# Mutations in a minibinder against a single-stranded DNA-binding protein

Target, single-stranded DNA-binding protein from Chloroflexota: MNKIMLIGNLGRDPEMSYTPTGVAVTKFSLAVNRISKSPSGERQEETDWFNIVTWRQLAETCNTYLHKGQKVYIEGRLTQRKYTDKEGNQRTAVEVIANDMEMLTPKNQSGSSGFIGEDEGDALGELDDHPF

Starting binder: SYYLSEREMERALEELERQFEEARENLDMQLAIILFERVLDLAELFMNQDPDDDELFQRMMDLMYAIEDFVAEMQANQ

Folding the sequences together gives this model.
């Protein structure tokens, strides 16, 4: 089974483009926060970044309705994309091919009960440009 | 909303792979564009039926990436 479900915040506005074959594609990054403990037992927050790829109608929907900082649920499958970098080395990118998206709008937060629903600013991590 | 067994999806993918080889040999960009849409249709059907065959899905994605590369190269040489 290859299934991934993510809840996180967009690091930037989505970017819509068209493949060379003329198919709509929208890409965005999700910041997913998790809580861990330091060796001293102090509460820490860490952010994992996921690259989301959508096509066709889902791409248009995401591009139209999603914005930087918005909280969403994403469901899809993990894939690997091989590419050659500028130095001629083979590299692998990990992507989430999404088949479902649900907006978890912060102002209402109805249906959301995760850590991201807390009001603590440090619990959300960063909503600015992500490191990728 | 039509249904394919996992074996039927694999046979459909094998035919699409064969047709893409033909498109590459003949430098047929228009056929490649059509094939991309068909592989995407198949990949979406796969995700809706959610069979337990990660290798088959990865093959679909690999074919889509290969078609994109071919079409981009053909467009750059026009």
């Amino acid at each position: 089974m290859n299934k991934i479900m993510l809840i996180g915040n967009l690091g930037r506005d989505p970017e819509m483009s068209y493949t060379p074959t003329g198919v709509a594609v929208t890409k965005f990054s999700l910041a997913v926060n998790r809580i861990s403990k330091s060796p001293s037992g102090e509460r820490q927050e860490e952010t994992d970044w996921f690259n989301i790829v959508t096509w066709r109608q889902l791409a248009e929907t995401c591009n139209t309705y999603l914005h930087k900082g918005q909280k969403v649920y994403i469901e899809g499958r993990l894939t690997q994309r091989k590419y050659t970098d500028k130095e001629g080395n083979q590299r692998t990118a990990v992507e989430v091919i999404a088949n479902d998206m649900e907006m978890l709008t912060p102002k209402n937060q109805s249906g959301s009960s995760g850590f991201i629903g807390e009001d603590e600013g440090d619990a959300l991590g960063e909503l600015d440009d992500h490191p990728f | 909303s039509y249904y394919l067994s996992e074996r039927e999806m694999e046979r459909a993918l094998e035919e699409l792979e064969r047709q893409f080889e033909e498109a590459r040999e003949n430098l047929d960009m228009q056929l490649a564009i059509i094939l991309f849409e068909r592989v995407l249709d198949l990949a979406e059907l796969f995700m809706n039926q959610d069979p337990d065959d990660d290798e088959l899905f990865q093959r679909m994605m690999d074919l889509m990436y290969a078609i994109e590369d071919f079409v981009a190269e053909m467009q750059a040489n026009q």

All structures and binding effects described here were predicted by computation, and none was measured.

1. With the starting binder as the reference, M64S shortened a helix 3 methionine that lay against target W55. Predicted affinity was essentially unchanged. The serine made no lasting contact, while binder D54 gained contacts with target M1, and binder Q58 replaced F57 as a partner of target T79. The methionine's contact seemed dispensable, and the mutation was not kept.

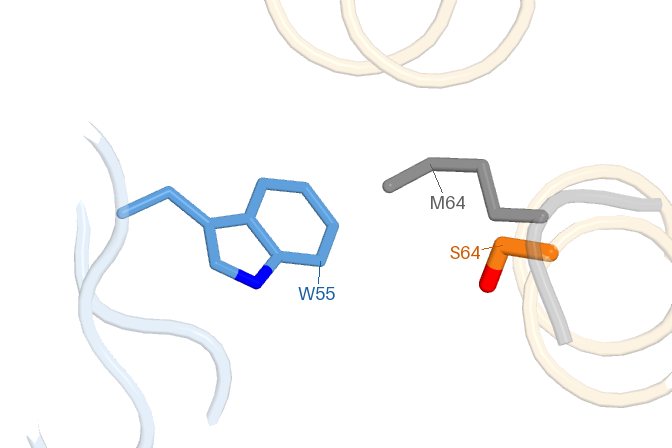
M64S beside target W55, with the old side chain gray, the new one orange and target residues blue. Each close-up shows one of several predicted models, with close polar atoms joined by dashes; the text goes by what most predictions agree on, which may be fewer bonds.

2. D41R, E44S and E68D were applied together. Binder D41 and E44 had formed salt bridges with target R56, while E68 had touched target T19 and P20 and paired with R81. Predicted affinity fell. R41 found no steady partner, S44 only grazed target N99, and D68 retained T19 and P20 without the salt bridge. Lost charge pairing was a plausible cause, though the mutations could not be separated.

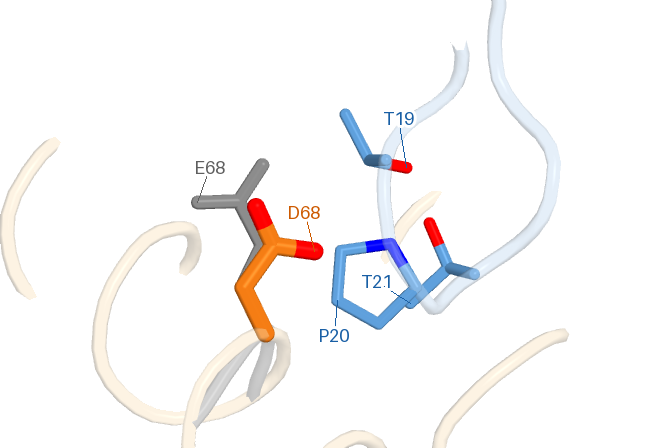
E68D near target T19, P20 and T21, with the old binder laid onto the new pose.

3. D62N removed a charge from a helix 3 position that had no persistent contact with the target. The predicted effect was neutral. The asparagine also stayed unengaged, suggesting that this charge mattered little, and the reference stood.

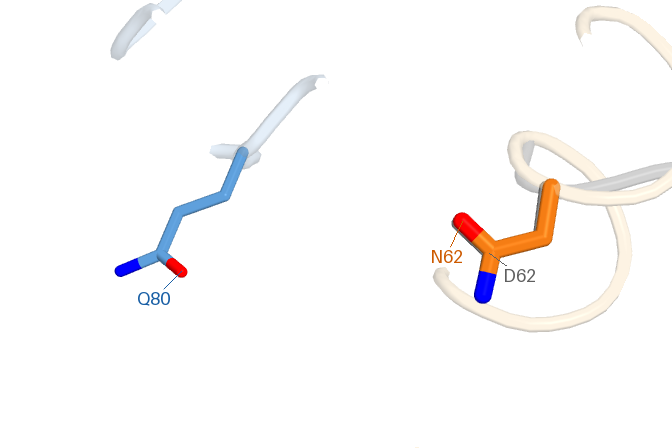
D62N with target Q80.

4. This variant combined F36H, M47E and A72Y. Binder F36 had rested on target T21 and V23, M47 on R77, I97 and N99, and A72 on P20. Predicted affinity fell sharply, and the binder could not be placed reliably. Making two nonpolar contacts polar, or crowding target P20 with a large ring, could each have contributed.

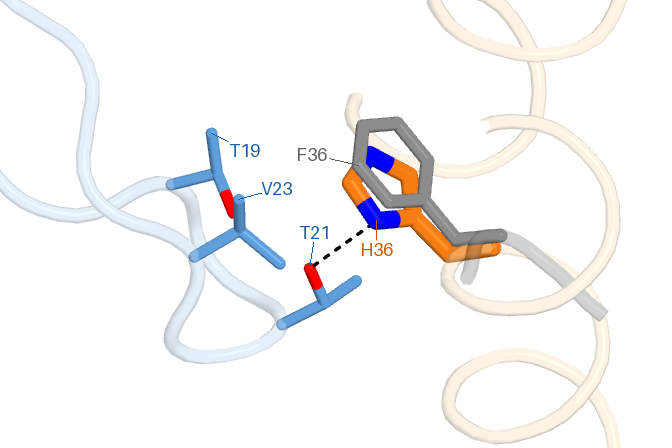
F36H with target T19, T21 and V23.

5. L40D and M64V changed two binder residues that touched target W55, with L40 also lying against R56. The predicted effect was strongly negative, leaving no dependable model of the complex. Since serine had been tolerated at 64, suspicion fell on burying a charge at 40. Valine is a poor helix former, however, and might have added to the loss.

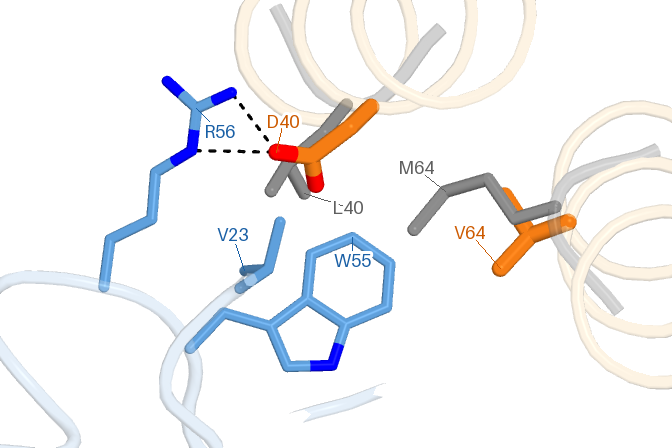
L40D and M64V with target V23, W55 and R56.

6. L40V, Y65D and I67V came next. Binder L40 had covered target W55 and R56, Y65 had leaned on R81 and hydrogen-bonded to E95, and I67 had only brushed T21. Predicted affinity dropped steeply, with the binding arrangement left uncertain. Smaller side chains may have left gaps, and an aspartate could have repelled target E95, but no single cause was isolated.

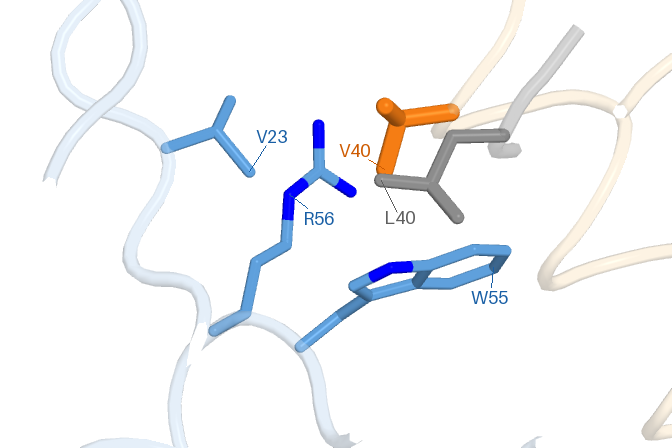
L40V with target V23, W55 and R56.

7. M64F put an aromatic ring in place of the methionine touching target W55. The predicted effect was negative. The phenylalanine still met W55, so the contacts alone did not explain the decline. Given that serine was tolerated, a rigid, bulky ring may have fitted the space poorly.

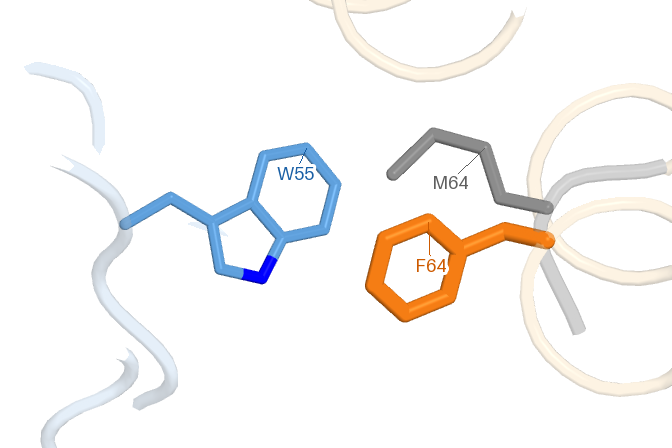
M64F beside target W55.

8. E68D, now alone, shortened the glutamate that reached target T19, P20 and R81. Predicted affinity held steady, and the reference was retained. The aspartate touched only P20, while binder D54 gained a hydrogen bond to target N2. The R81 salt bridge thus appeared expendable, which pointed to the mutations at 41 and 44 as the likelier problem in variant 2.

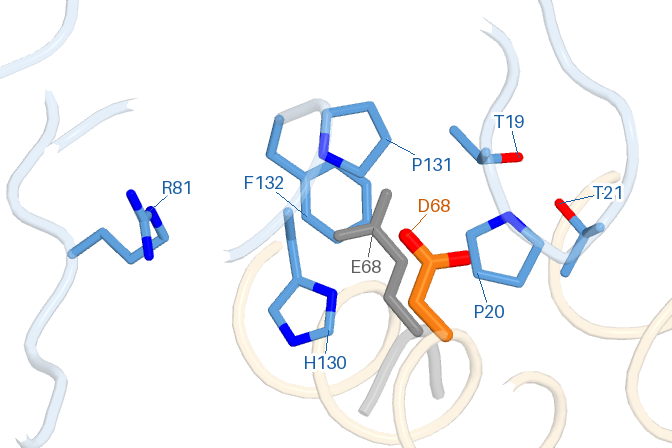
E68D with target T19, P20, T21, R81 and F132.

9. M47Y, Y65D and A72Y were combined. Binder M47 had contacted target R77, I97 and N99, Y65 had engaged R81 and E95, and A72 had sat against P20. The predicted effect was severely negative, and no trustworthy placement emerged. Y65D and A72Y had each appeared in an earlier large loss, but always with other mutations, so blame remained unassigned.

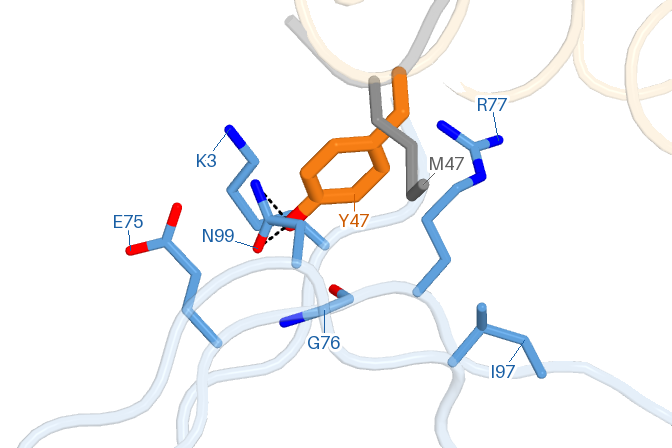
M47Y with target K3, E75, R77, I97 and N99.

10. N48D was paired with Q75K. Binder N48 had no regular target partner, and Q75 had donated a hydrogen bond to the backbone of target P20. Predicted affinity rose, and this variant became the reference. K75 preserved the hydrogen bond and D48 stayed out of contact, leaving the gain unexplained by new interactions. A charged donor might suit the P20 carbonyl better, but neither mutation was tested alone.

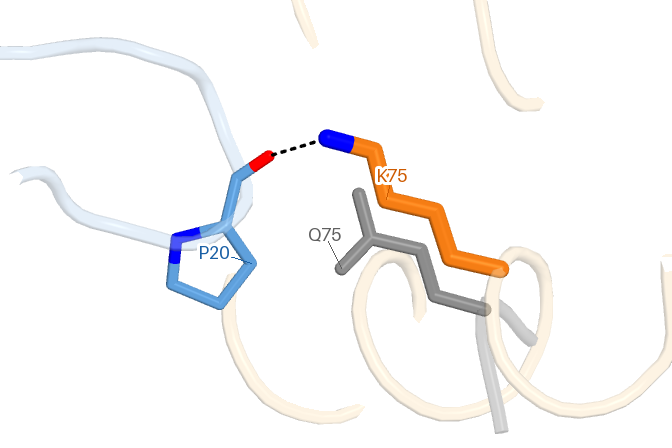
Q75K beside target P20.

11. E44L and F57A replaced the binder glutamate paired with target R56 and the phenylalanine spanning target R77, T79 and I97. Predicted affinity fell a long way, and the complex could no longer be modelled with confidence. Leucine cannot form a salt bridge and alanine cannot cover a broad strand surface, so either loss may have mattered.

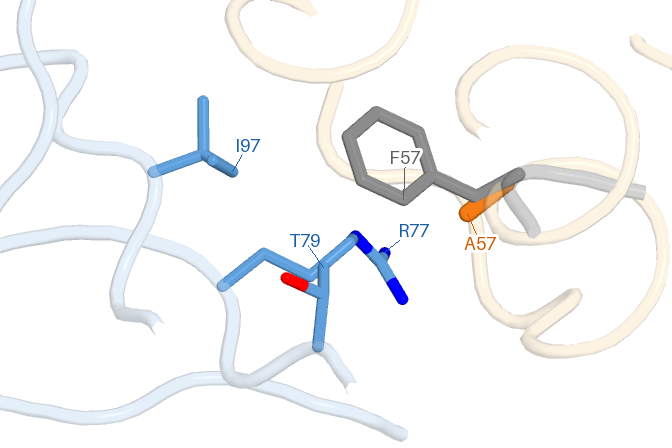
F57A with target R77, T79 and I97.

12. Q58M replaced a binder glutamine that hydrogen-bonded to the backbone of target Q80. There was no appreciable predicted effect. The methionine settled against target T79 instead, perhaps trading a polar contact for a nonpolar one of similar worth. Q58 was retained.

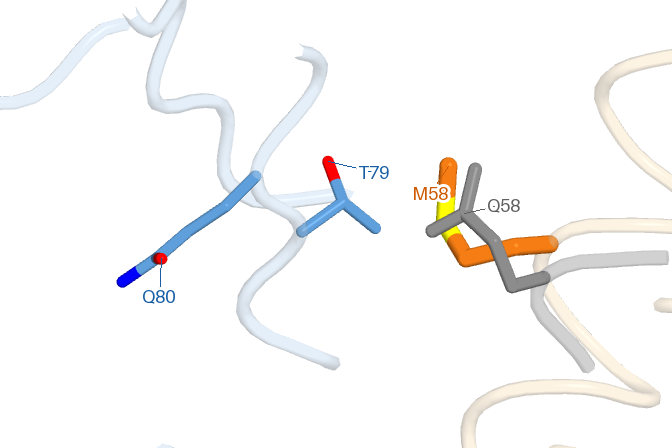
Q58M with target T79 and Q80.

13. E68I exchanged the glutamate touching target T19 and P20 for a branched hydrocarbon side chain. Predicted affinity rose markedly, making this the new reference. The isoleucine touched the same residues, and binder F36 and L40 gained contacts with target W55 and V23, respectively. Binder D54, M61 and Y65 lost interactions with target N2, W55 and E95. The threonine methyl and proline ring probably suited a nonpolar neighbor better than either acid tried here.

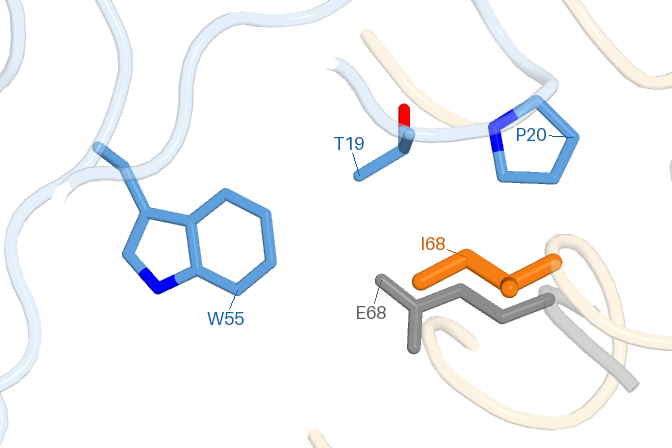
E68I with target T19, P20 and W55.

14. E37N, P51A and D54Q were introduced together. Binder E37 and D54 had formed salt bridges with target R56 and R77, respectively, while loop residue P51 had no stable contact. The predicted effect was positive, and all three were carried into the reference. N37 hydrogen-bonded to R56, and the A51 backbone to R77. Q54 touched target N2 and hydrogen-bonded to R77 and the L78 backbone. Binder D50 switched its salt bridge from target R77 to K3. Removing the proline may have let the loop adjust while glutamine reached the strand backbone, but the credit could not be divided.

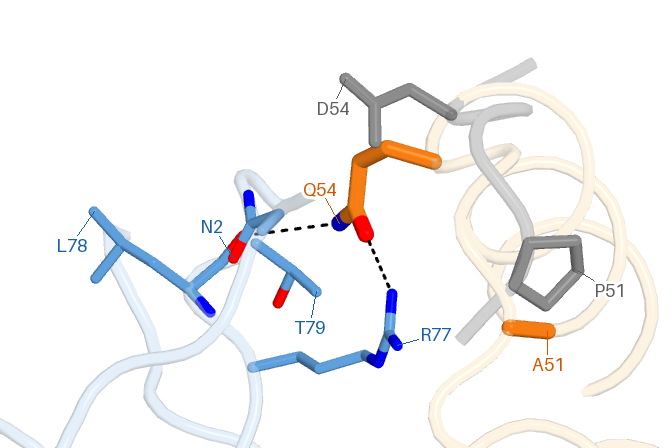
D54Q and P51A with target N2, R77, L78 and T79.

15. Y65K replaced a tyrosine that, in the current reference, lay against target R81 and F132 and again hydrogen-bonded to E95. Predicted affinity declined steeply. The lysine held no steady contact, binder Q54 lost its hydrogen bonds to target R77 and L78, and binder I68 parted from target F132. A flexible, positive side chain was probably a poor substitute for a flat ring beside an arginine, even with E95 nearby.

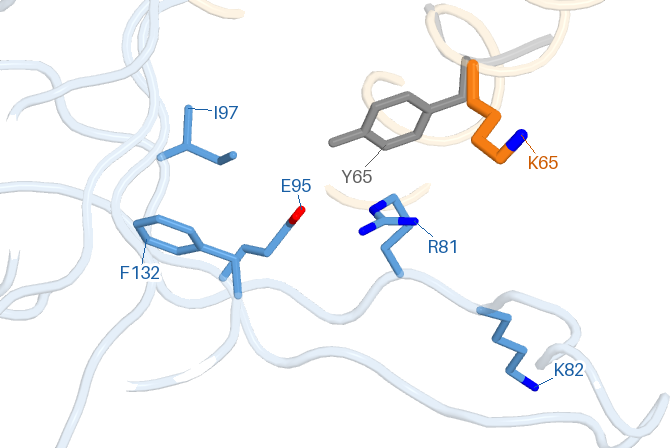
Y65K with target R81, K82, E95, I97 and F132.

16. Y65H placed a smaller ring at the same site, where the tyrosine met target R81, F132 and E95. Predicted affinity stayed about level, and the tyrosine was kept. The histidine remained against R81, although the E95 hydrogen bond and the contacts of binder positions 65 and 68 with F132 disappeared. Taken with the lysine result, this suggested that a ring against R81 was the important feature.

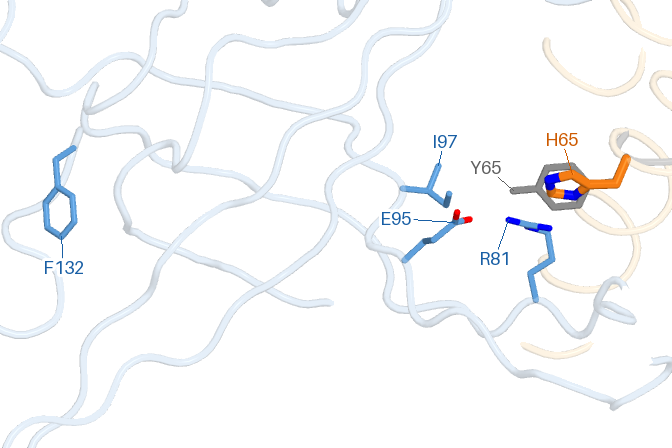
Y65H with target R81, E95, I97 and F132.

17. M47E, M64K and A72I altered binder residues that touched target I97 and N99, W55, and P20, respectively. The predicted effect was strongly negative, and no reliable bound structure was obtained. Charges beside nonpolar target residues or extra bulk against P20 could have been responsible. As in variants 4 and 9, positions 47 and 72 changed together, so their roles stayed entangled.

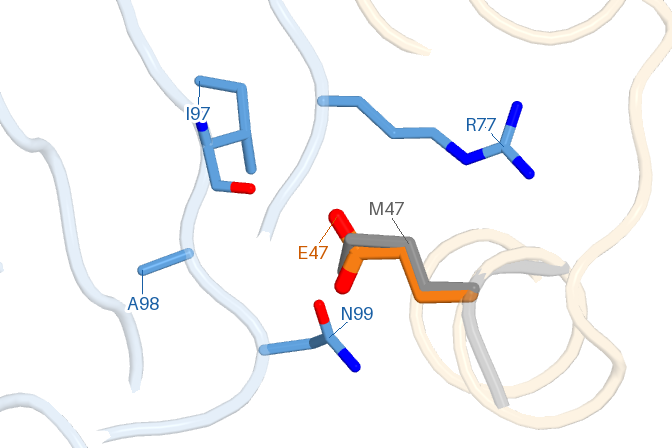
M47E near target R77, I97, A98 and N99, with the variant laid onto the earlier design's pose.

The best design overall was variant 14, carrying E37N, N48D, P51A, D54Q, E68I and Q75K. Its interface was modelled with confidence, and its predicted affinity was far above that of the starting binder.

Final binder: SYYLSEREMERALEELERQFEEARENLDMQLAIILFNRVLDLAELFMDQDADDQELFQRMMDLMYAIIDFVAEMKANQ

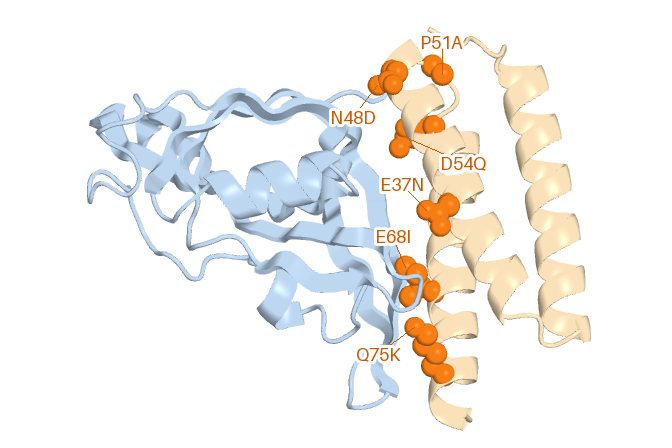
The whole final complex, with the target pale blue, the binder pale orange and side chains that differ from the start as orange spheres.

The predictions favored nonpolar cover for the target loop around P20, most clearly isoleucine at binder position 68, and a ring at 65, tyrosine or histidine, against target R81. Binder F36 and L40 covered target W55, while M47 and F57 covered the strand surface around target I97. These four appeared worth preserving, although they were only changed in combinations.

Among polar contacts, the predictions favored acids at binder 41 and 44 facing target R56. As groups, they also favored N37, A51 and Q54, hydrogen-bonding to target R56, R77 and L78, and D48 with K75, the lysine reaching the target P20 backbone. Binder positions 58 and 62 tolerated the substitutions tried, and 64 accepted serine. The clearest things to avoid were lysine at 65 and phenylalanine at 64. On weaker evidence from combined mutations, the predictions also disfavored charges at 40 and 47, aspartate at 65 and bulky side chains at 72.